# Fitting a helical minibinder to the RelE toxin

A helix bordered by loops poses a mixed problem in recognition. Nonpolar surface must be covered without crowding, while charged and polar groups need partners to replace the water they lose. Such a site was presented by the addiction module toxin RelE from Dyadobacter, here facing an 80-residue minibinder. All structures and binding outcomes in this study were computed, and none was tested by experiment.

Target sequence: MTSHTSSNHCNDRIYCIEAFKKQVEKLRKNNSYKDIDEVLFQFLNNKSIDQFRTGTLLNKSLSHPYIKHDISGRGGYRLYYLAVIINECLYLAYIHPKTGTHGSQNTTHEARAAFYKLVAEAIETGALYQVKLASERLTFCLTLPK

Starting binder sequence: NRDREEGKELIEEISERSGRSKEEIEAMLLEIVRSAKDPPQARARLTLLLFKLIKDLKGEDLDEMQEGIDGFYNYAREQQ

Co-folded model of the target and the binder:
């Protein structure tokens, strides 16, 4: 059966910086997070950009919102990720487990500026990865400047 | 219009914080918009210029300057 997919999904407009990619790779190696690819796939796949805007807004910008999203895995673990939306593209900046009181550590004003700067540097230098969504997995394809 | 006003306010803030003239700041911002290949690159370069010109730029300052970046970018694009 062919599933109907909205033409406004942003599957081909999802990017990340190295910090995000490295954290996913670290989580993949942890048995507590063995379903991380499936969890992230279901969270990211076939979503409109407006669905990502529903997270916790961390800055004053409505045009480049810097947002935090909370995610729950089937194994009972919780994560959050930080992202910036620029011109209908999603830029995943960081992901981390929520453990006790550490769930908001990277949401201070200083941490937000640091990750935003890293996203801007990645866009400028081409050190971004496109996040490909296929077969319930994420793959990371480096985008290179031309 | 509102984009022009927000862009003007951004230029004034950068000028005050950097010690450079408003004219120099405006020229730098316009060059970024003209030379960027697409909107994400333009906005990234505008943001990085803030970090370059404003010593110890804090996240609270960046949060407040976001409207100015958007306003300047939109206004400058309309002039092209």

The binder's third helix lay against the target helix spanning His109 to Glu124, and its fourth helix also reached the target loop from Asn59 to His64. In each round a script made replacements in the reference, the best design up to that point.

## Round 1: Lys58Glu

With Lys58Glu, predicted binding went down. The lysine, in a binder loop, had only grazed target Ala113, yet the variant could not be placed reliably on the target. So marginal a contact did not explain the loss, although the charge reversal may have mattered.

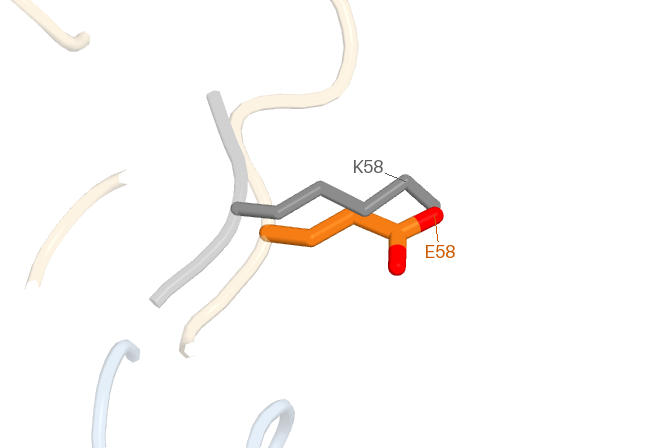
Lys58Glu, with no target residue near enough to draw; close-ups show old side chains in gray, new ones in orange and target residues in blue. Only one of the repeated predictions is pictured each time, with dashes for its possible hydrogen bonds; the description keeps to bonds found in a majority of the models.

## Round 2: Leu48Ile/Phe51Trp

The Leu48Ile/Phe51Trp variant lost predicted strength against the reference. On the binder's third helix, Leu48 had rested on target Ala120, Glu121 and Glu124, and Phe51 on Ala113 and Lys117. No dependable complex emerged. Either the shifted branch point or the larger ring could have spoiled the fit.

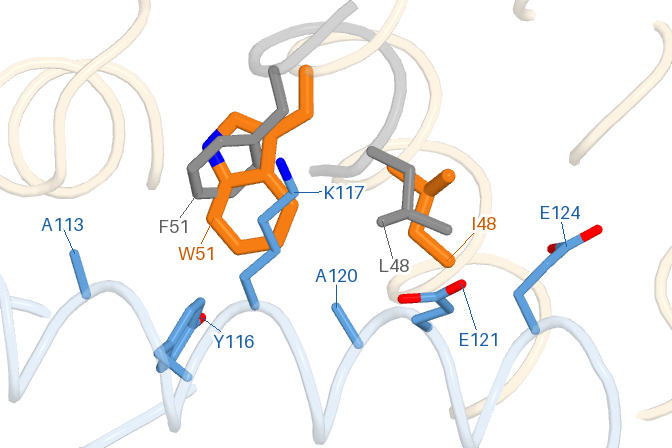
Leu48Ile/Phe51Trp with target Ala113, Lys117, Ala120, Glu121 and Glu124.

## Round 3: Gln41Lys/Gln66Asn

Gln41Lys/Gln66Asn was a predicted regression. Binder Gln41 had brushed target Ile123 and Glu124, while Gln66, on the fourth helix, lay against target Ser61 and hydrogen-bonded to His64. The shorter asparagine may have failed to reach, but the variant's placement was uncertain and neither replacement was isolated.

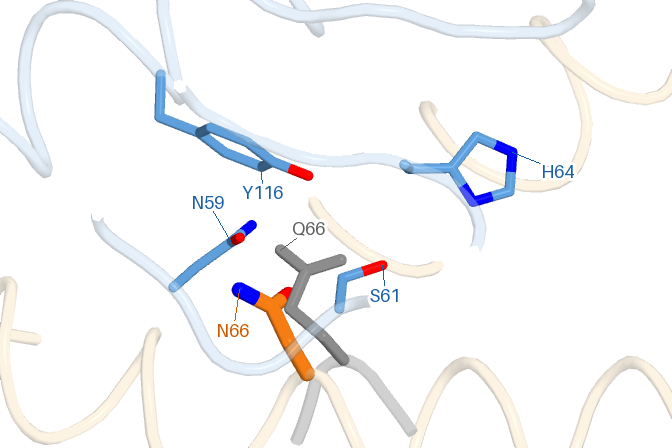
Gln66Asn with target Asn59, Ser61, His64 and Tyr116.

## Round 4: Pro39Arg/Arg45Gln

The Pro39Arg/Arg45Gln variant lost predicted affinity. Pro39, at the start of the binder's third helix, had touched target Asn87, and Arg45 had formed a salt bridge with target Glu124. Neutral glutamine could not supply that charge pairing, one possible reason why no convincing complex was found.

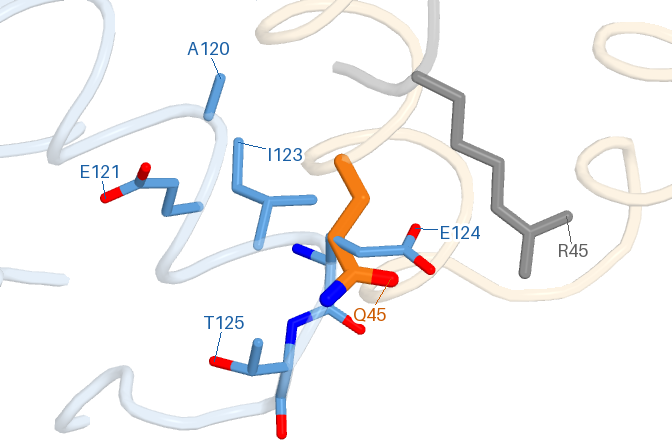
Arg45Gln laid onto the earlier design's pose, near target Ala120, Glu121, Ile123 and Glu124.

## Round 5: Pro39Lys

For Pro39Lys, predicted binding deteriorated. The proline's contact with target Asn87 was given up, and the binder found no well-defined position. Both long cations tried here had now accompanied a loss, suggesting that a compact, rigid residue suited this helix start better.

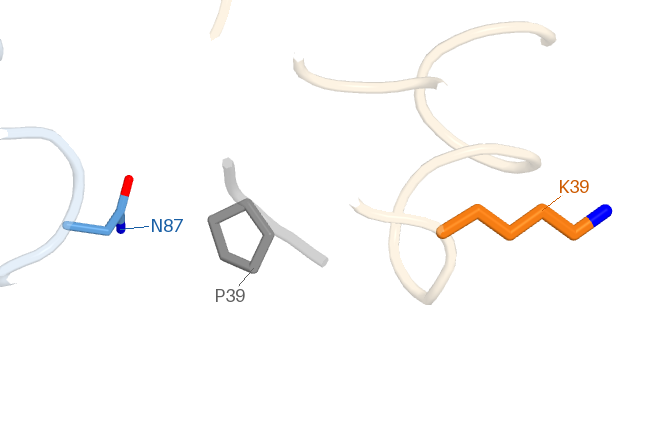
Pro39Lys laid onto the earlier design's pose, beside target Asn87.

## Round 6: Gln66Phe

With Gln66Phe, predicted binding went up, and the variant became the reference. The glutamine's hydrogen bond gave way to a ring lying against target Ser61, His64 and Tyr116. Binder Asp63 gained a hydrogen bond to target Asn59, while Asp70 lost one to His64. Nonpolar packing between the target's loop and helix apparently outweighed the polar losses.

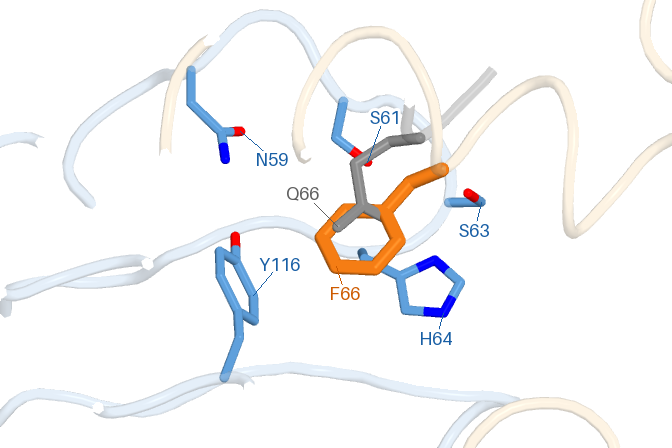
Gln66Phe among target Asn59, Ser61, Ser63, His64 and Tyr116.

## Round 7: Phe51Ala

The Phe51Ala variant lost much of its predicted strength. The ring had covered target Ala113 and Lys117, and without it no credible complex was modelled. A methyl group presumably could not span that surface, which included a lysine with a long hydrocarbon stem.

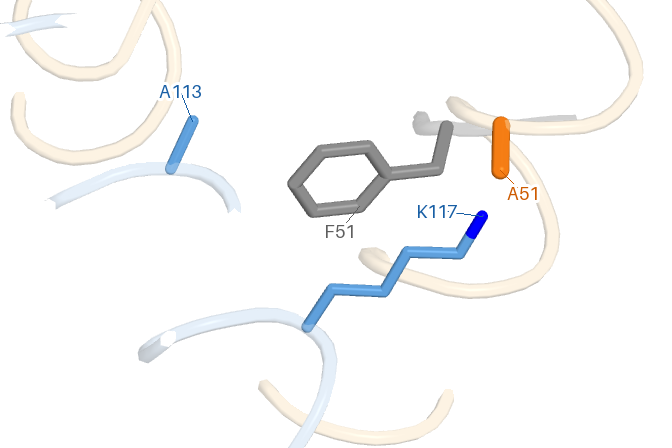
Phe51Ala laid onto the earlier design's pose, facing target Ala113 and Lys117.

## Round 8: Pro40Ala/Phe66Gln

Pro40Ala/Phe66Gln brought essentially no change in predicted binding and was not retained. Binder position 40 only skimmed the target near Tyr91 and Ile123 with either residue. Gln66 kept the contact with target Tyr116 but lost Ser61 and His64, while binder Pro39, Arg43 and Thr47 regained packing. That adjustment may have offset the missing ring, whose advantage seemed to depend on context.

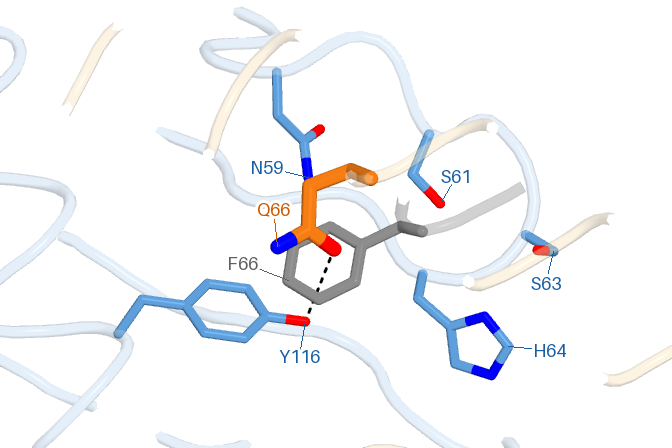
Phe66Gln with target Asn59, Ser61, Ser63, His64 and Tyr116.

## Round 9: Ser35Thr/Asp38Ser

The Ser35Thr/Asp38Ser variant gained predicted affinity and became the reference. Neither position, in the binder's second helix and the following loop, made lasting contact with the target before or after. A hydrogen bond appeared between binder Glu67 and target Ser63, so the benefit was probably indirect and could not be assigned to either replacement.

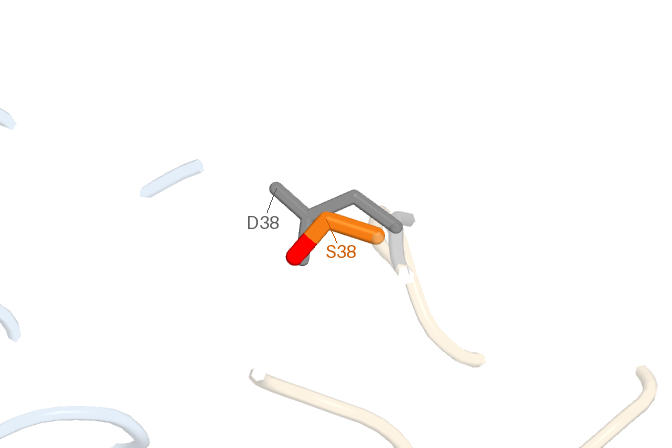
Asp38Ser, with no target residue close enough to draw.

## Round 10: Leu48Phe/Leu57Ala

For Leu48Phe/Leu57Ala, predicted binding deteriorated sharply, and the complex could not be modelled with confidence. Binder Leu48 had fitted against target Ala120, Glu121 and Glu124, whereas Leu57, in a loop, had scarcely reached Ala113. The more deeply engaged position was the likelier cause, although this pair could not establish it.

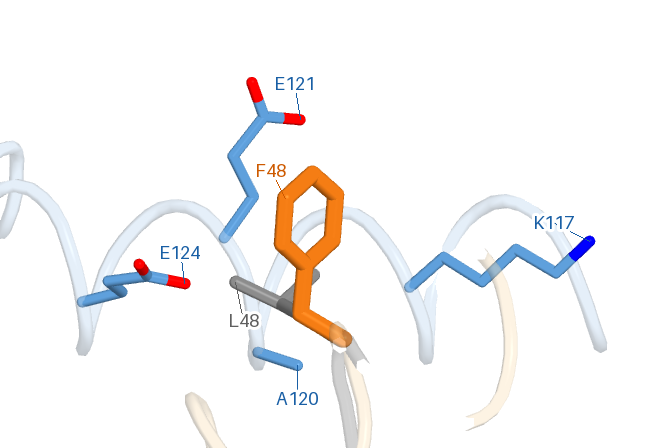
Leu48Phe with target Lys117, Ala120, Glu121 and Glu124.

## Round 11: Leu48Phe

With Leu48Phe alone, predicted binding went down steeply, again without a reliable structure. This replacement was therefore sufficient for a large loss. The space over target Ala120, flanked by Glu121 and Glu124, seemed to accept a branched aliphatic chain but not a broad, rigid ring.

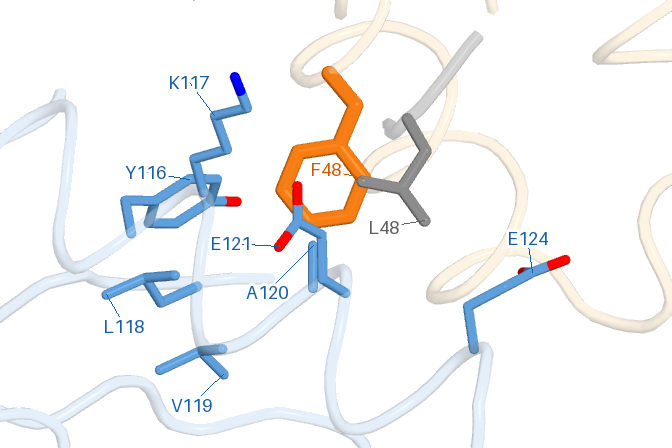
Leu48Phe beside target Tyr116, Lys117, Ala120, Glu121 and Glu124.

## Round 12: Arg43Ala

The Arg43Ala variant roughly kept the predicted strength of the reference, which stayed in place. The arginine, on the binder's third helix, had leaned on target Ile86; alanine touched His64 instead. Binder Pro39 and Pro40 gained packing, while Phe66 and Glu67 lost hydrogen bonds to the target loop. These shifts apparently balanced.

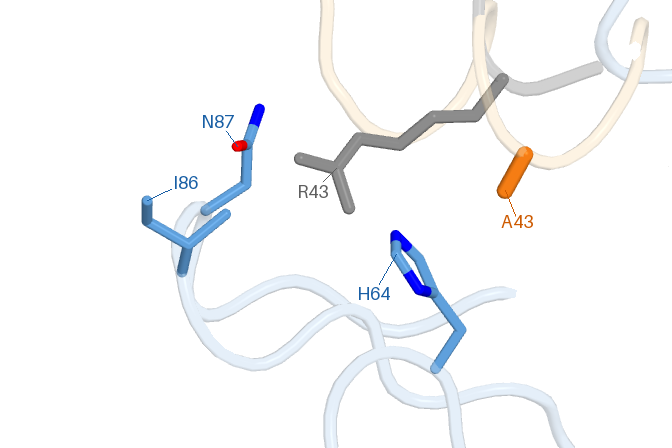
Arg43Ala with target His64, Ile86 and Asn87.

## Round 13: Arg34Lys

Arg34Lys was a predicted improvement and was carried forward. This position on the binder's second helix kept its positive charge, and neither residue engaged the target steadily. The contacts offered no explanation for the gain.

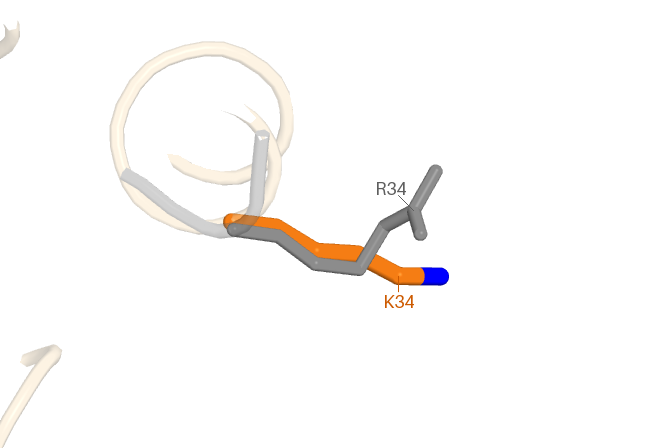
Arg34Lys, with no target residue within drawing range.

## Round 14: Thr47Ile

The Thr47Ile variant lost a great deal of predicted affinity. Both residues lay against target Ala120, but hydrogen bonds were lost from binder Asp63 to target Tyr116, from the Phe66 backbone to Ser63, and from Glu67 to Ser61. New bonds from binder Asp70 did not compensate. The extra bulk on the third helix may have displaced the fourth.

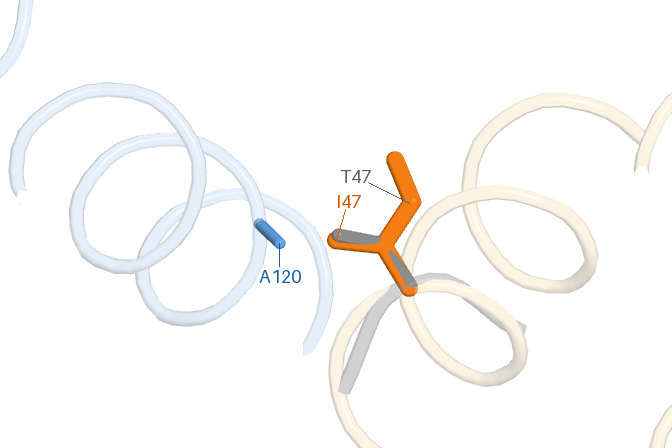
Thr47Ile opposite target Ala120.

## Round 15: Leu46Met/Gly59Ala

For Leu46Met/Gly59Ala, predicted binding improved, and both replacements entered the reference. Binder position 46 had no sustained target contact with either residue. At the start of the fourth helix, Gly59 had made only glancing contacts, whereas Ala59 settled against target His109, Arg112 and Ala113, and binder Phe51 lost its contact with Ala113. The methyl group plausibly filled a gap and steadied the helix, but it was never tested alone.

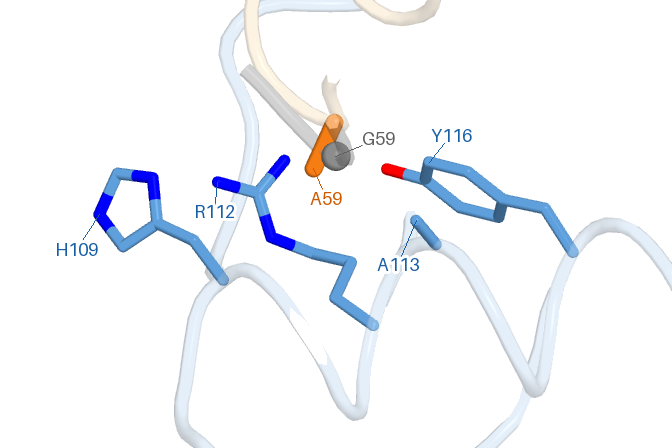
Gly59Ala with target His109, Arg112, Ala113 and Tyr116.

## Round 16: Pro40Ile

With Pro40Ile, predicted binding went down markedly. The proline had touched target Asn87; isoleucine pressed on Tyr91 and Ile123 instead. Binder Arg43 lost its hold on target Ile86 and Asn87, and the Phe66 backbone lost its bond to Ser63. Since alanine had been tolerated here in a pair, bulk seemed a likelier problem than the absence of proline.

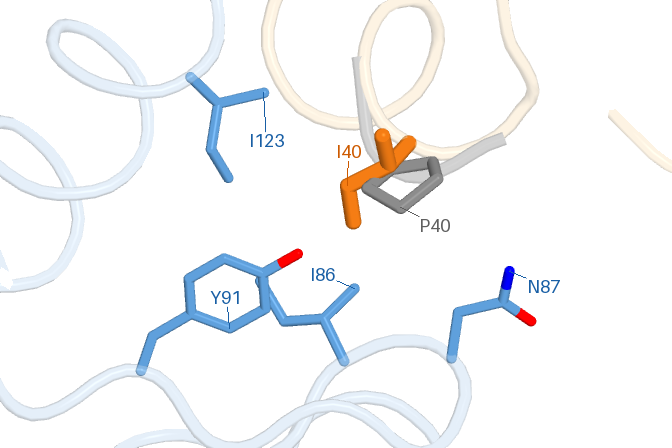
Pro40Ile among target Ile86, Asn87, Tyr91 and Ile123.

## Round 17: Arg43Ser/Leu48Ile

The Arg43Ser/Leu48Ile variant held about the same predicted strength and was not adopted. Serine gave up the arginine's contacts with target His64, Ile86 and Asn87, while Ile48 met the same target residues as leucine. Hydrogen bonds were exchanged elsewhere without net benefit. The tolerance of isoleucine pointed to Phe51Trp as the cause in round 2, although the backgrounds differed.

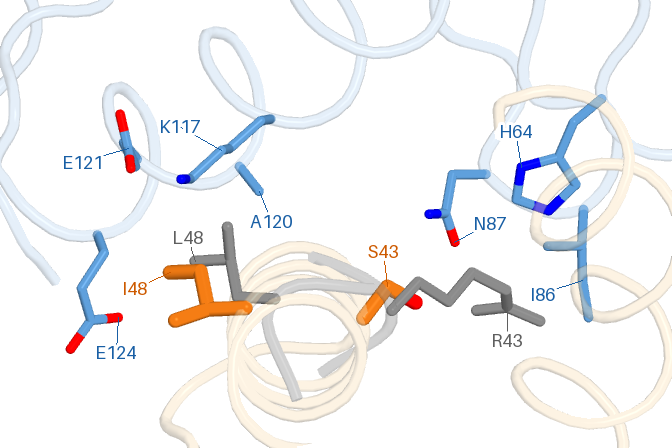
Arg43Ser/Leu48Ile with target His64, Ile86, Asn87, Ala120, Glu121 and Glu124.

## Round 18: Arg45Lys/Phe66Trp

Arg45Lys/Phe66Trp was a large predicted regression. Lys45 still touched target Glu124 but formed no salt bridge, and binder Gln41 lost its hydrogen bond to that glutamate. Trp66 met the same target side chains as phenylalanine but lacked the backbone bond to Ser63. Preserving charge and aromatic character was not enough, though the two effects could not be separated.

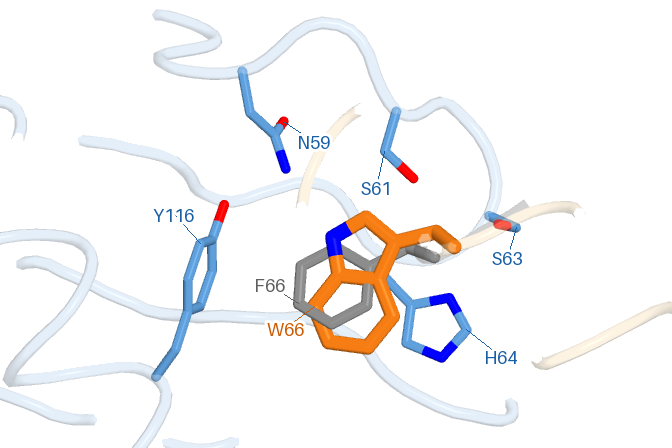
Phe66Trp among target Asn59, Ser61, Ser63, His64 and Tyr116.

## Round 19: Arg45Thr/Phe51Glu

The Arg45Thr/Phe51Glu variant lost heavily in predicted affinity, and its position on the target was unresolved. Threonine removed the charge that had paired with target Glu124, and glutamate replaced the ring resting on Lys117. Any attraction to that lysine was apparently insufficient, and either replacement could have been responsible.

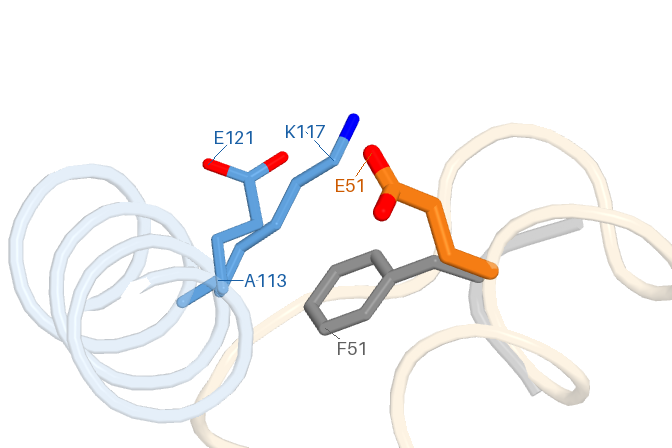
Phe51Glu laid onto the earlier design's pose, near target Ala113, Lys117 and Glu121.

## The resulting design

The best design was the reference set in round 15, carrying Arg34Lys/Ser35Thr/Asp38Ser/Leu46Met/Gly59Ala/Gln66Phe. Its interface was modelled with confidence, and its predicted binding was far better than that of the starting binder.

Final binder sequence: NRDREEGKELIEEISERSGRSKEEIEAMLLEIVKTAKSPPQARARMTLLLFKLIKDLKAEDLDEMFEGIDGFYNYAREQQ

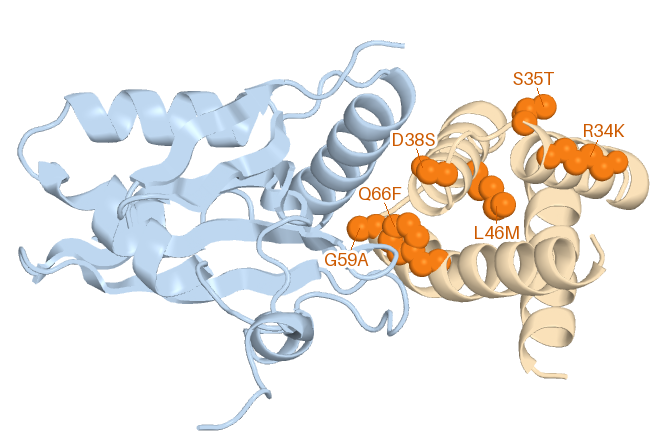
The final complex, with the target in pale blue, the binder in pale orange and side chains that differ from the start as orange spheres.

## What the target asked of a binder

Along the target helix, the predictions favored closely sized side chains: small Ala44 and Thr47 over target Ala120, leucine or isoleucine at binder position 48, and Phe51 against target Lys117. They also favored Arg45 opposite target Glu124, although it was only ever replaced in combination.

On the binder's fourth helix, the preferred design set Ala59 against target His109, Arg112 and Ala113, and Phe66 between target His64 and Tyr116. Acidic residues, never themselves varied, supplied polar contacts: binder Asp63 paired with target Arg112 and Tyr116, and Glu67 hydrogen-bonded to the loop from Ser61 to Ser63. Binder position 43 tolerated small residues, and some gains came from positions outside the interface.

The predictions disfavored added bulk at binder positions 40, 47 and 48, loss of the ring at 51, lysine at 39 and glutamate at 58. A good fit of shape, with the hydrogen bonds to the target loop preserved, appeared to count for more than added hydrophobic surface.